Target: a GntR family transcriptional regulator from Lactobacillaceae.

Target sequence: MEFKDNIPIYLQIEDLIRNNIVNNEYHLGDKIPSVRELSLELSVNINTVQKAISNLVDDGIVITKRGQGNFVTEDVSVIDKLRDDQIHEIVEEMYYALSALNLDNDQIISKVKTYIEKKGELKNGKRNRNKGFIIQ

Starting binder sequence: DEIESALFIAKNNPGPRGARLFIRELRHAIKRGRKATPTQKEKIINHARRLIEKGVEDAEEVLREFKASQ

The two are predicted to dock like this:
Amino acid sequence: MEFKDNIPIYLQIEDLIRNNIVNNEYHLGDKIPSVRELSLELSVNINTVQKAISNLVDDGIVITKRGQGNFVTEDVSVIDKLRDDQIHEIVEEMYYALSALNLDNDQIISKVKTYIEKKGELKNGKRNRNKGFIIQ
Amino acid sequence: DEIESALFIAKNNPGPRGARLFIRELRHAIKRGRKATPTQKEKIINHARRLIEKGVEDAEEVLREFKASQ
Repeated sequence: MEFKDNIPIYLQIEDLIRNNIVNNEYHLGDKIPSVRELSLELSVNINTVQKAISNLVDDGIVITKRGQGNFVTEDVSVIDKLRDDQIHEIVEEMYYALSALNLDNDQIISKVKTYIEKKGELKNGKRNRNKGFIIQ
Repeated sequence: DEIESALFIAKNNPGPRGARLFIRELRHAIKRGRKATPTQKEKIINHARRLIEKGVEDAEEVLREFKASQ
């Protein structure tokens, strides 16, 4: 795995674990890999992994059970908020990026709408005429 | 420490991800009782004010909490 240089590695590990929870790689109450296992899997210093886990515990996302390890919270509202936060972040990054290209709000909405309509057409027309010609 | 991390994020990440990570780290610093040097405190306050001017959600609250924690 490759980490960005402009963000502390432990924050990137936190976001990796958050993403695994939101995308259902980890479920409510699941045991997450140990600090040692994560350190090996990610090729990251154990202290850096421990800091990431400590932050997730402080945020209520991860629960430490003494002698048993670290677990995803069983609190559904915490996981629902995580998902909502991730959706918000995606929309924010999209808005920021498109605004930097000098699109105004109406242009952004139009571009997103057109893209979504095109994807709906592709789903409905699994045998798109253009794709049928190309396959040959 | 989380204060040094927040300042590193602020310097290197001008977009909304940087703003979110700055606020998240500052909250951790507050919860853990971290104390900023006078120079660090000034930089944190100045950056949080810039985020408030940009309309970043939670920036005003975290600045208030940070000042109270110092």

All structures and binding outcomes here are computational predictions, and none has been measured.

## Trial 1: E25→A

With E25→A in the binder's second helix, computed binding goes up. The glutamate hydrogen-bonds to target Y10 and lies against Y10 and L11, whereas alanine only grazes Y10. In the first helix, binder S5 now settles against Y10 and E2 against target K51. Removing a bulky, charged group from this fairly hydrophobic spot may be worth more than its hydrogen bond. A25 is carried forward.

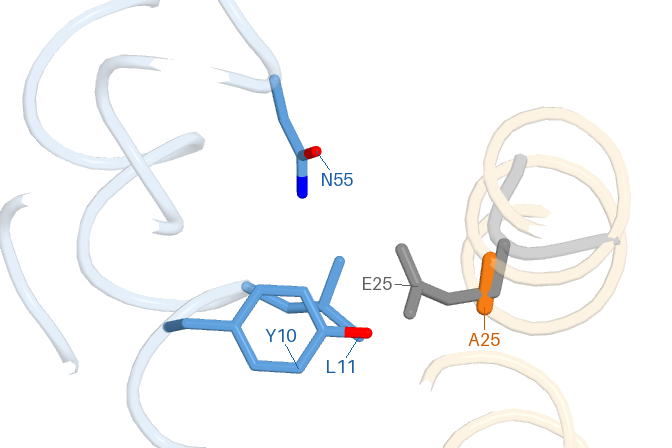
E25→A beside target Y10, L11 and N55, with the old side chain in gray, the new one in orange and target residues in blue. Each close-up shows one of several predicted models, with close polar atoms joined by dashes; the text goes by what most predictions agree on, which may be fewer bonds.

## Trial 2: P16→L

P16→L, at the start of the second helix, is predicted to impair binding. Leucine touches the same target residues as proline: E92, E93 and Y96. However, neighboring binder R17 loses its contact with target I7 and its backbone hydrogen bond to E93. The compact, rigid proline may help seat this end of the helix, and it stays.

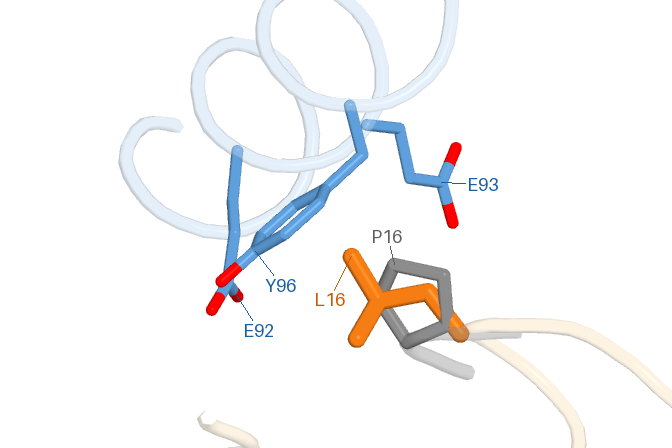
P16→L with target E92, E93 and Y96.

## Trial 3: E2→D, R20→H, L21→A, R24→K

Together, E2→D, R20→H, L21→A and R24→K bring a large predicted loss, and the binder shifts on the target. D2 hydrogen-bonds to target Y10 instead of pairing with K51. H20 touches target E92 and E93 but lacks arginine's salt bridges to them and to E89, while A21 hardly reaches target I7. K24 keeps the salt bridge to target D15 and trades E14 for E89. No single substitution can be blamed, and none is kept.

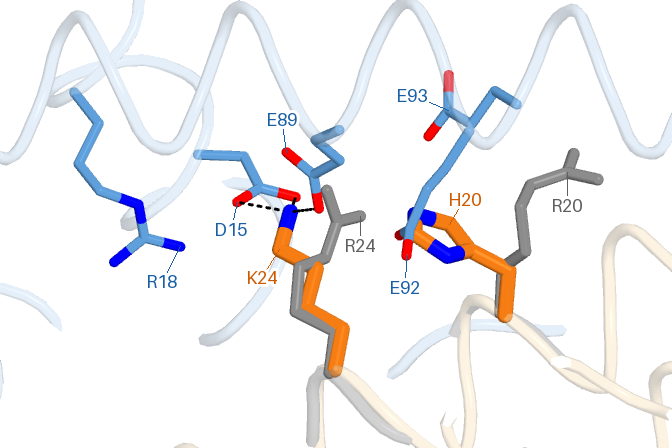
R24→K and R20→H with target D15, R18, E89, E92 and E93, the old binder laid onto the new pose.

## Trial 4: K31→R

K31→R leaves computed binding about the same. Both side chains, late in the second helix, rest against target D58. Lysine hydrogen-bonds to that residue's backbone, while arginine forms a salt bridge with target D59. The exchange appears roughly even, and the best design so far keeps K31.

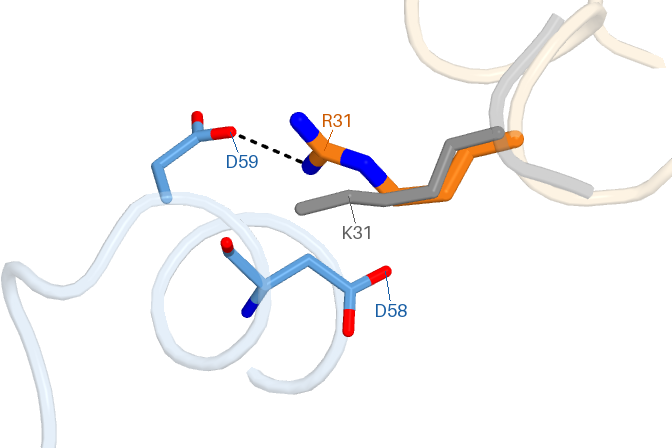
K31→R with target D58 and D59.

## Trial 5: E2→Q, G15→N, R20→Q, R32→G

The variant with E2→Q, G15→N, R20→Q and R32→G is expected to be a much weaker binder. Q2 still touches target K51 but cannot form a salt bridge. Q20 offers hydrogen bonds to target E92 and the E89 backbone in place of arginine's charge pairs. G32 gives up the links to target N55 and D58, and N15, in the loop, makes no lasting contact. Losing charge complementarity at several sites is a plausible cause, and the set is dropped.

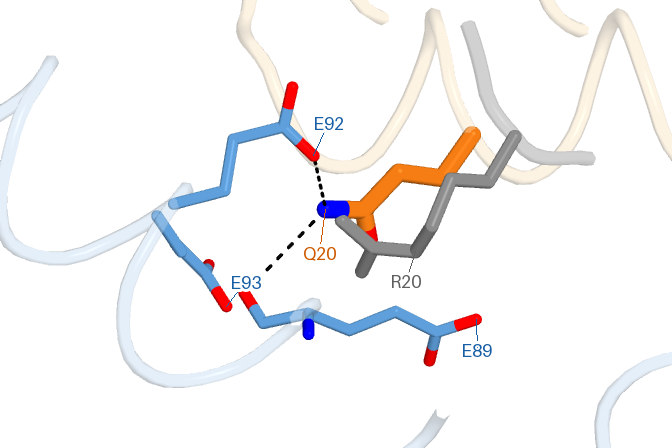
R20→Q with target E89, E92 and E93.

## Trial 6: I9→V

The modelled interface improves with I9→V in the first helix. Isoleucine contacts target P8 and L11; the shorter valine reaches only P8, and binder L21 takes up contact with L11. Trimming the side chain may let the two helices fit more comfortably around this hydrophobic patch. V9 joins A25 in the best design so far.

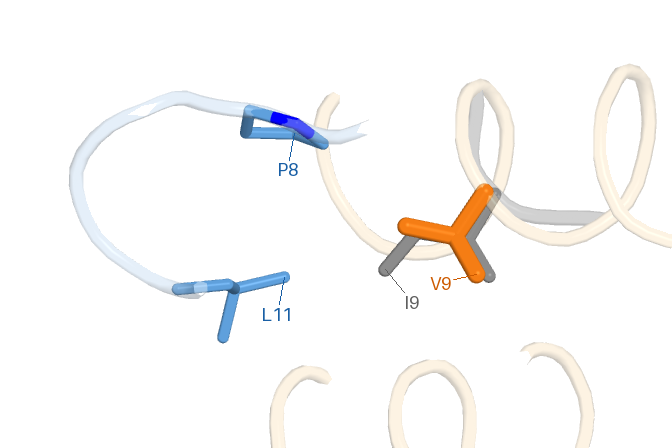
I9→V with target P8 and L11.

## Trial 7: S5→T, F8→V, R17→M, E57→G

Computed binding goes down sharply with S5→T, F8→V, R17→M and E57→G. T5 preserves serine's interactions with target Y10, but V8 loses the phenylalanine's hold on target N6, I7 and P8. M17 keeps the contact with I7 and the backbone hydrogen bond to target E93, without the salt bridge to D15. G57 loses only a glancing contact with target H88. The missing ring and charge are likely contributors, though neither is tested alone. The variant is set aside.

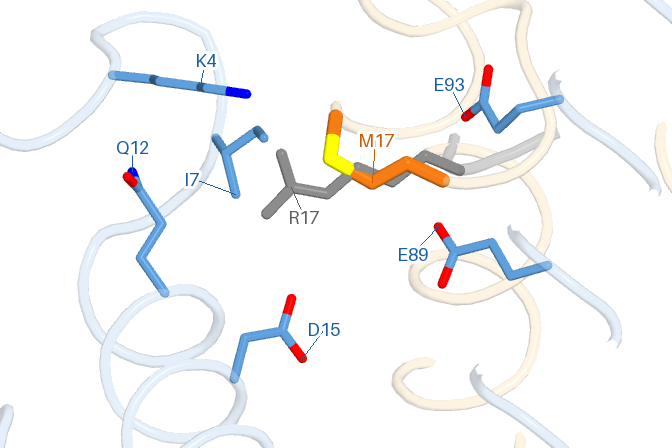
R17→M with target K4, I7, Q12, D15, E89 and E93.

## Trial 8: S5→N, V9→L, P14→V, A25→G

Combining S5→N, V9→L, P14→V and A25→G is predicted to impair binding greatly. N5 lies against target P8 and Y10 but lacks serine's hydrogen bond to Y10. L9 extends to target I7 and L11 as well as P8, V14 skims target Y96 as proline does, and G25 loses touch with Y10. These contacts do not explain so large a drop. Glycine within a helix and the loss of a loop proline might loosen the binder itself. None is retained.

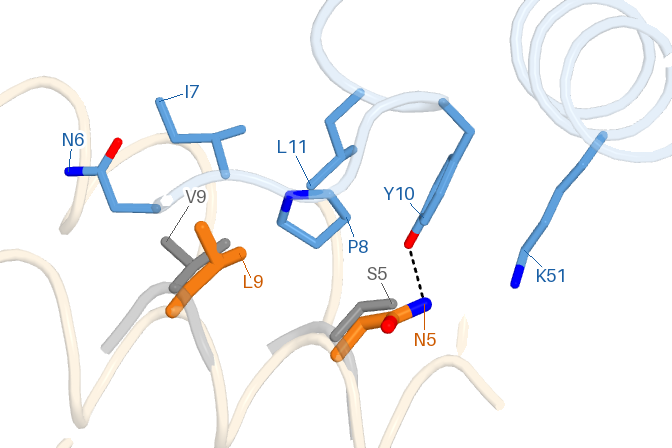
V9→L and S5→N with target N6, I7, P8, Y10, L11 and K51.

## Trial 9: S5→D

S5→D produces no clear predicted gain or loss. Aspartate keeps serine's hydrogen bond and contact with target Y10, and adds contact with P8 and a salt bridge to K51. Meanwhile binder F8 loses touch with target I7. That loss, or the cost of drawing a charged group out of water, may offset the new pairing. S5 stays.

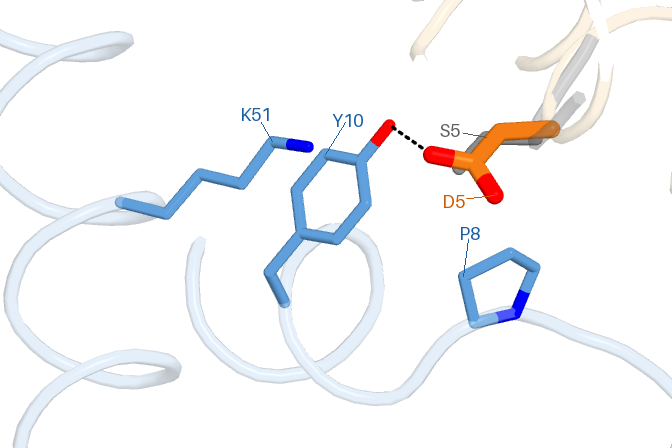
S5→D with target P8, Y10 and K51.

## Trial 10: A25→V

With A25→V, the modelled interface deteriorates. Valine reaches target L11, but binder L21 loses its contact with that residue and binder R24 its hydrogen bond to the L11 backbone. Binder E2 also sits less closely against target K51. Since alanine outperforms both glutamate and valine, the site seems to have little room even for a hydrophobic group. A25 remains.

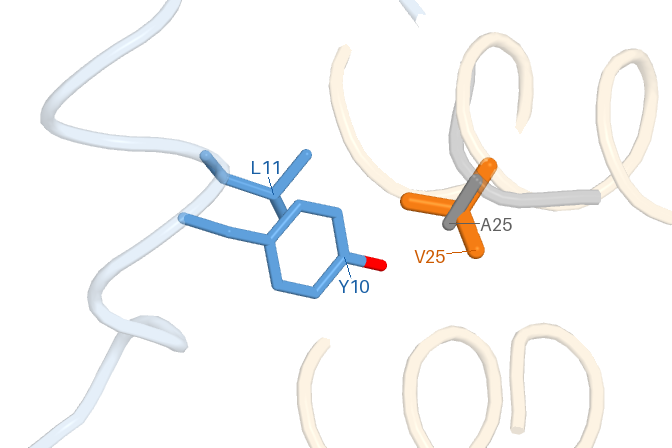
A25→V with target Y10 and L11.

## Trial 11: N13→R, P16→Y, R20→E, E57→D

A large predicted loss follows N13→R, P16→Y, R20→E and E57→D. R13 touches target N6 and I7 but lacks asparagine's hydrogen bonds to N6. E20 puts a negative charge beside target E89, where arginine forms a salt bridge. Y16 and D57 gain hydrogen bonds to target E92, and D57 to H88, though D57 also brings like charge near E92. As with P16→L, binder R17 loses its contacts with target I7 and E93. Repulsion from the acidic patch probably contributes, and the set is discarded.

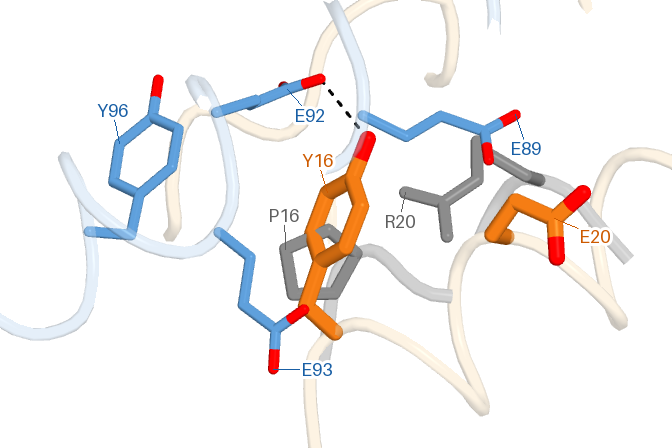
P16→Y and R20→E with target E89, E92, E93 and Y96.

## Trial 12: K31→R

K31→R, now tried with V9 present, leaves computed binding essentially unchanged. Arginine exchanges lysine's contacts with target D58 for a salt bridge to D59, and binder H28 gains a hydrogen bond to target N55. Either basic residue seems to suit this acidic edge. The best design so far is unchanged.

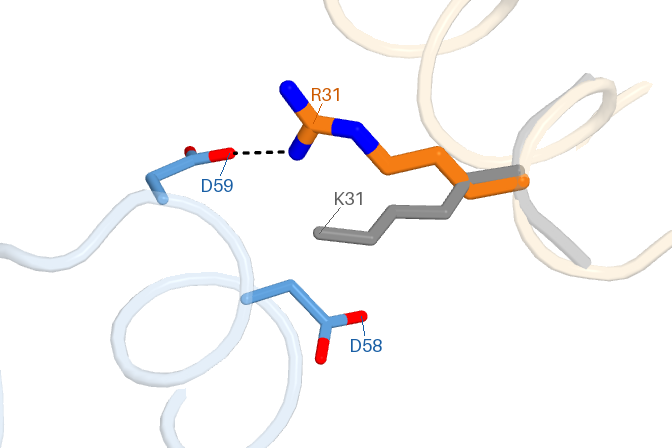
K31→R with target D58 and D59.

## Trial 13: R17→G, L21→H, R24→K, E57→A

R17→G, L21→H, R24→K and E57→A give what is expected to be a far weaker binder. G17 loses arginine's contacts with target I7, D15 and E93. K24 remains near the positive target R18, but without the salt bridges to E14 and D15 or the hydrogen bond to the L11 backbone. New hydrogen bonds from H21 to D15 and from the A57 backbone to target E92 evidently do not compensate. The arginines may matter most, but their effects are not isolated. Nothing is carried forward.

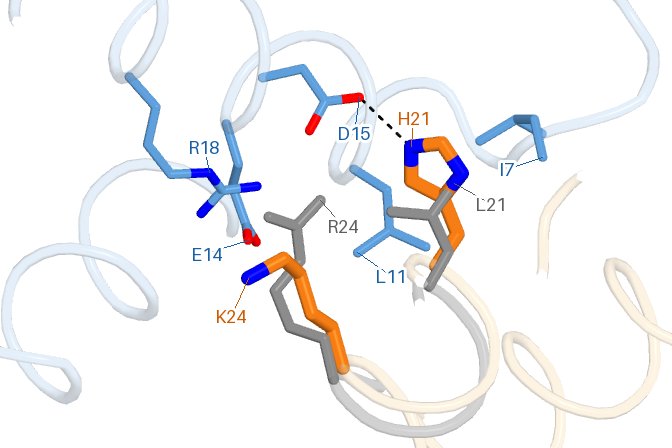
R24→K and L21→H with target I7, L11, E14, D15 and R18.

## Trial 14: D1→S, S5→D, K31→R, K43→Q

D1→S, S5→D, K31→R and K43→Q together yield a predicted gain. D5 forms a salt bridge with target K51 while holding Y10, and R31 pairs with target D59 while resting on D58. Binder H28 exchanges its hydrogen bond to D59 for bonds to target E14 and N55. S1 gives up a faint contact with K51, and position 43, in the third helix, has no steady contact before or after. S5→D and K31→R each make little difference alone, so the gain cannot be assigned to any one substitution. All four are kept.

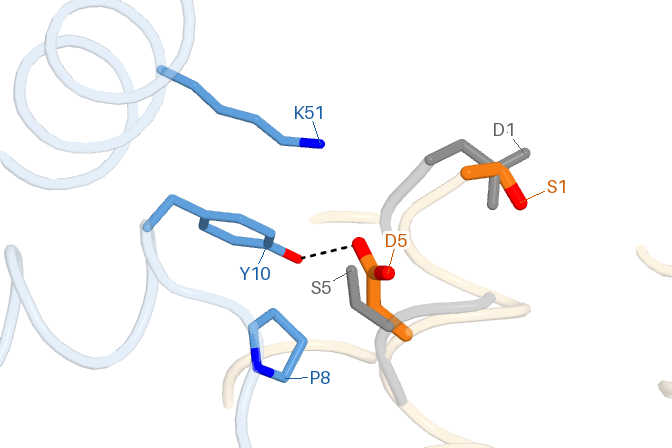
S5→D and D1→S with target P8, Y10 and K51.

## Trial 15: R31→A

Computed binding goes down with R31→A. Alanine loses both the contact with target D58 and the salt bridge to D59, and binder H28 no longer hydrogen-bonds to target E14. Given the similar results for lysine and arginine, the position appears to need a long, positive side chain. R31 is retained.

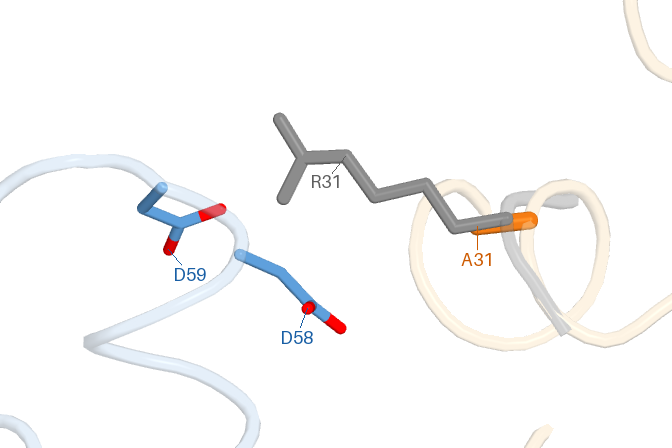
R31→A with target D58 and D59.

## Trial 16: D5→E

D5→E is predicted to impair binding. Glutamate reproduces aspartate's contacts with target P8, Y10 and K51, so these do not explain the result. Elsewhere, binder H28 loses its hydrogen bond to target E14, while binder L21 regains contact with L11. The longer, more flexible side chain may simply fit less well. D5 stays.

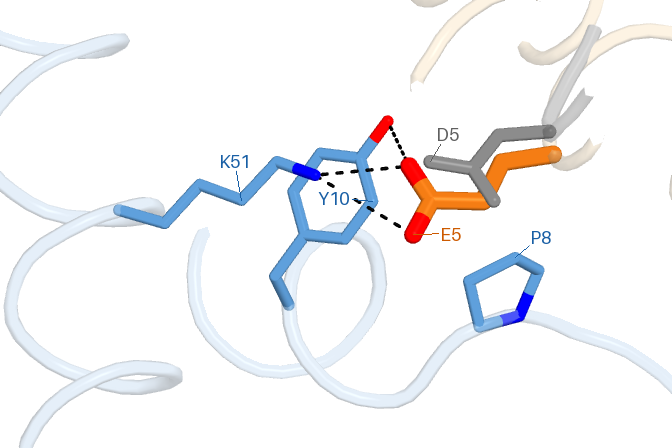
D5→E with target P8, Y10 and K51.

## Trial 17: N13→M, P16→K, R20→K, R24→W

The modelled interface deteriorates severely with N13→M, P16→K, R20→K and R24→W. The variant cannot be placed reliably on the target, so its contacts are unknown. The replaced residues supply hydrogen bonds to target N6, contact with E92, E93 and Y96, and salt bridges to E89, E14 and D15. Disturbing so many anchors at once probably accounts for the result, and the variant is not kept.

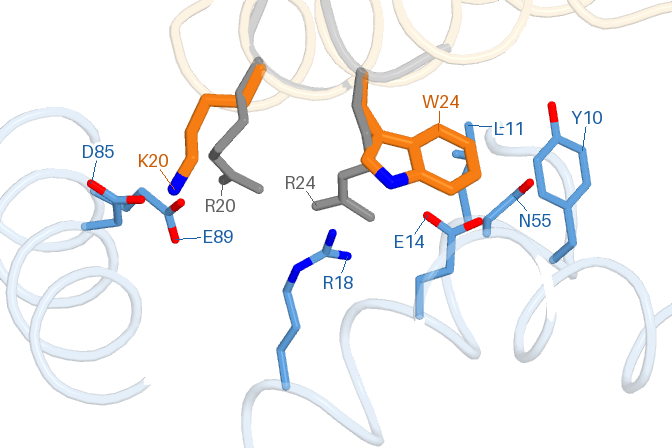
R24→W and R20→K with target Y10, L11, E14, R18, N55, D85 and E89, the variant laid onto the earlier design's pose.

## Overall best design

The best design comes from trial 14 and carries D1→S, S5→D, I9→V, E25→A, K31→R and K43→Q. It is expected to be a much stronger binder than the starting design, and its interface is predicted with confidence.

Final binder sequence: SEIEDALFVAKNNPGPRGARLFIRALRHAIRRGRKATPTQKEQIINHARRLIEKGVEDAEEVLREFKASQ

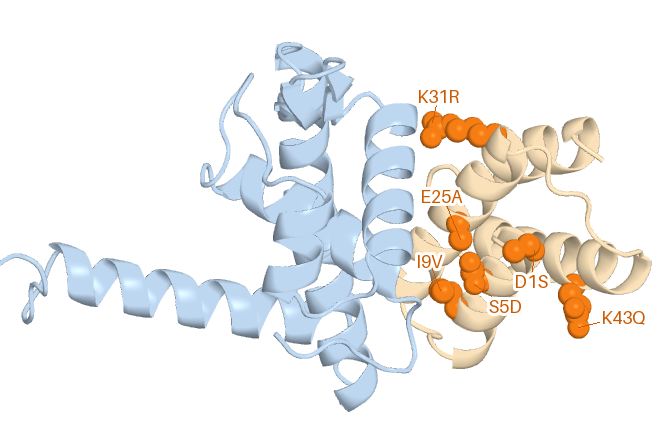
The whole final complex, with the target in pale blue, the binder in pale orange and side chains that differ from the start as orange spheres.

## What the target wants

The predictions favor a binder whose first two helices fit closely around target I7, P8, Y10 and L11. Binder F8 and L21 provide hydrophobic cover, with the smaller valine preferred to isoleucine at 9 and alanine to glutamate or valine at 25. Position 5 suits a short hydrogen-bonding residue, serine or aspartate, facing target Y10, and binder E2 and D5 pair with target K51. Binder N13 hydrogen-bonds to target N6, and proline is favored over leucine at 16, against target E92, E93 and Y96.

Along the second helix, the predictions favor positive side chains facing the target's acidic surface: R17 and R20 toward E93 and E89, R24 toward E14 and D15, and arginine or lysine at 31 toward D58 and D59. Binder H28 and R32 add hydrogen bonds to target N55. The case for keeping the residues at 2, 8, 13, 17, 20, 21, 24 and 32 is less certain, because they change only in groups, and H28 is never varied.

The predictions argue against extra bulk at 5, 9, 16 and 25, against removing the long basic side chain at 31 and, more tentatively, against stripping or reversing the second helix's other positive charges.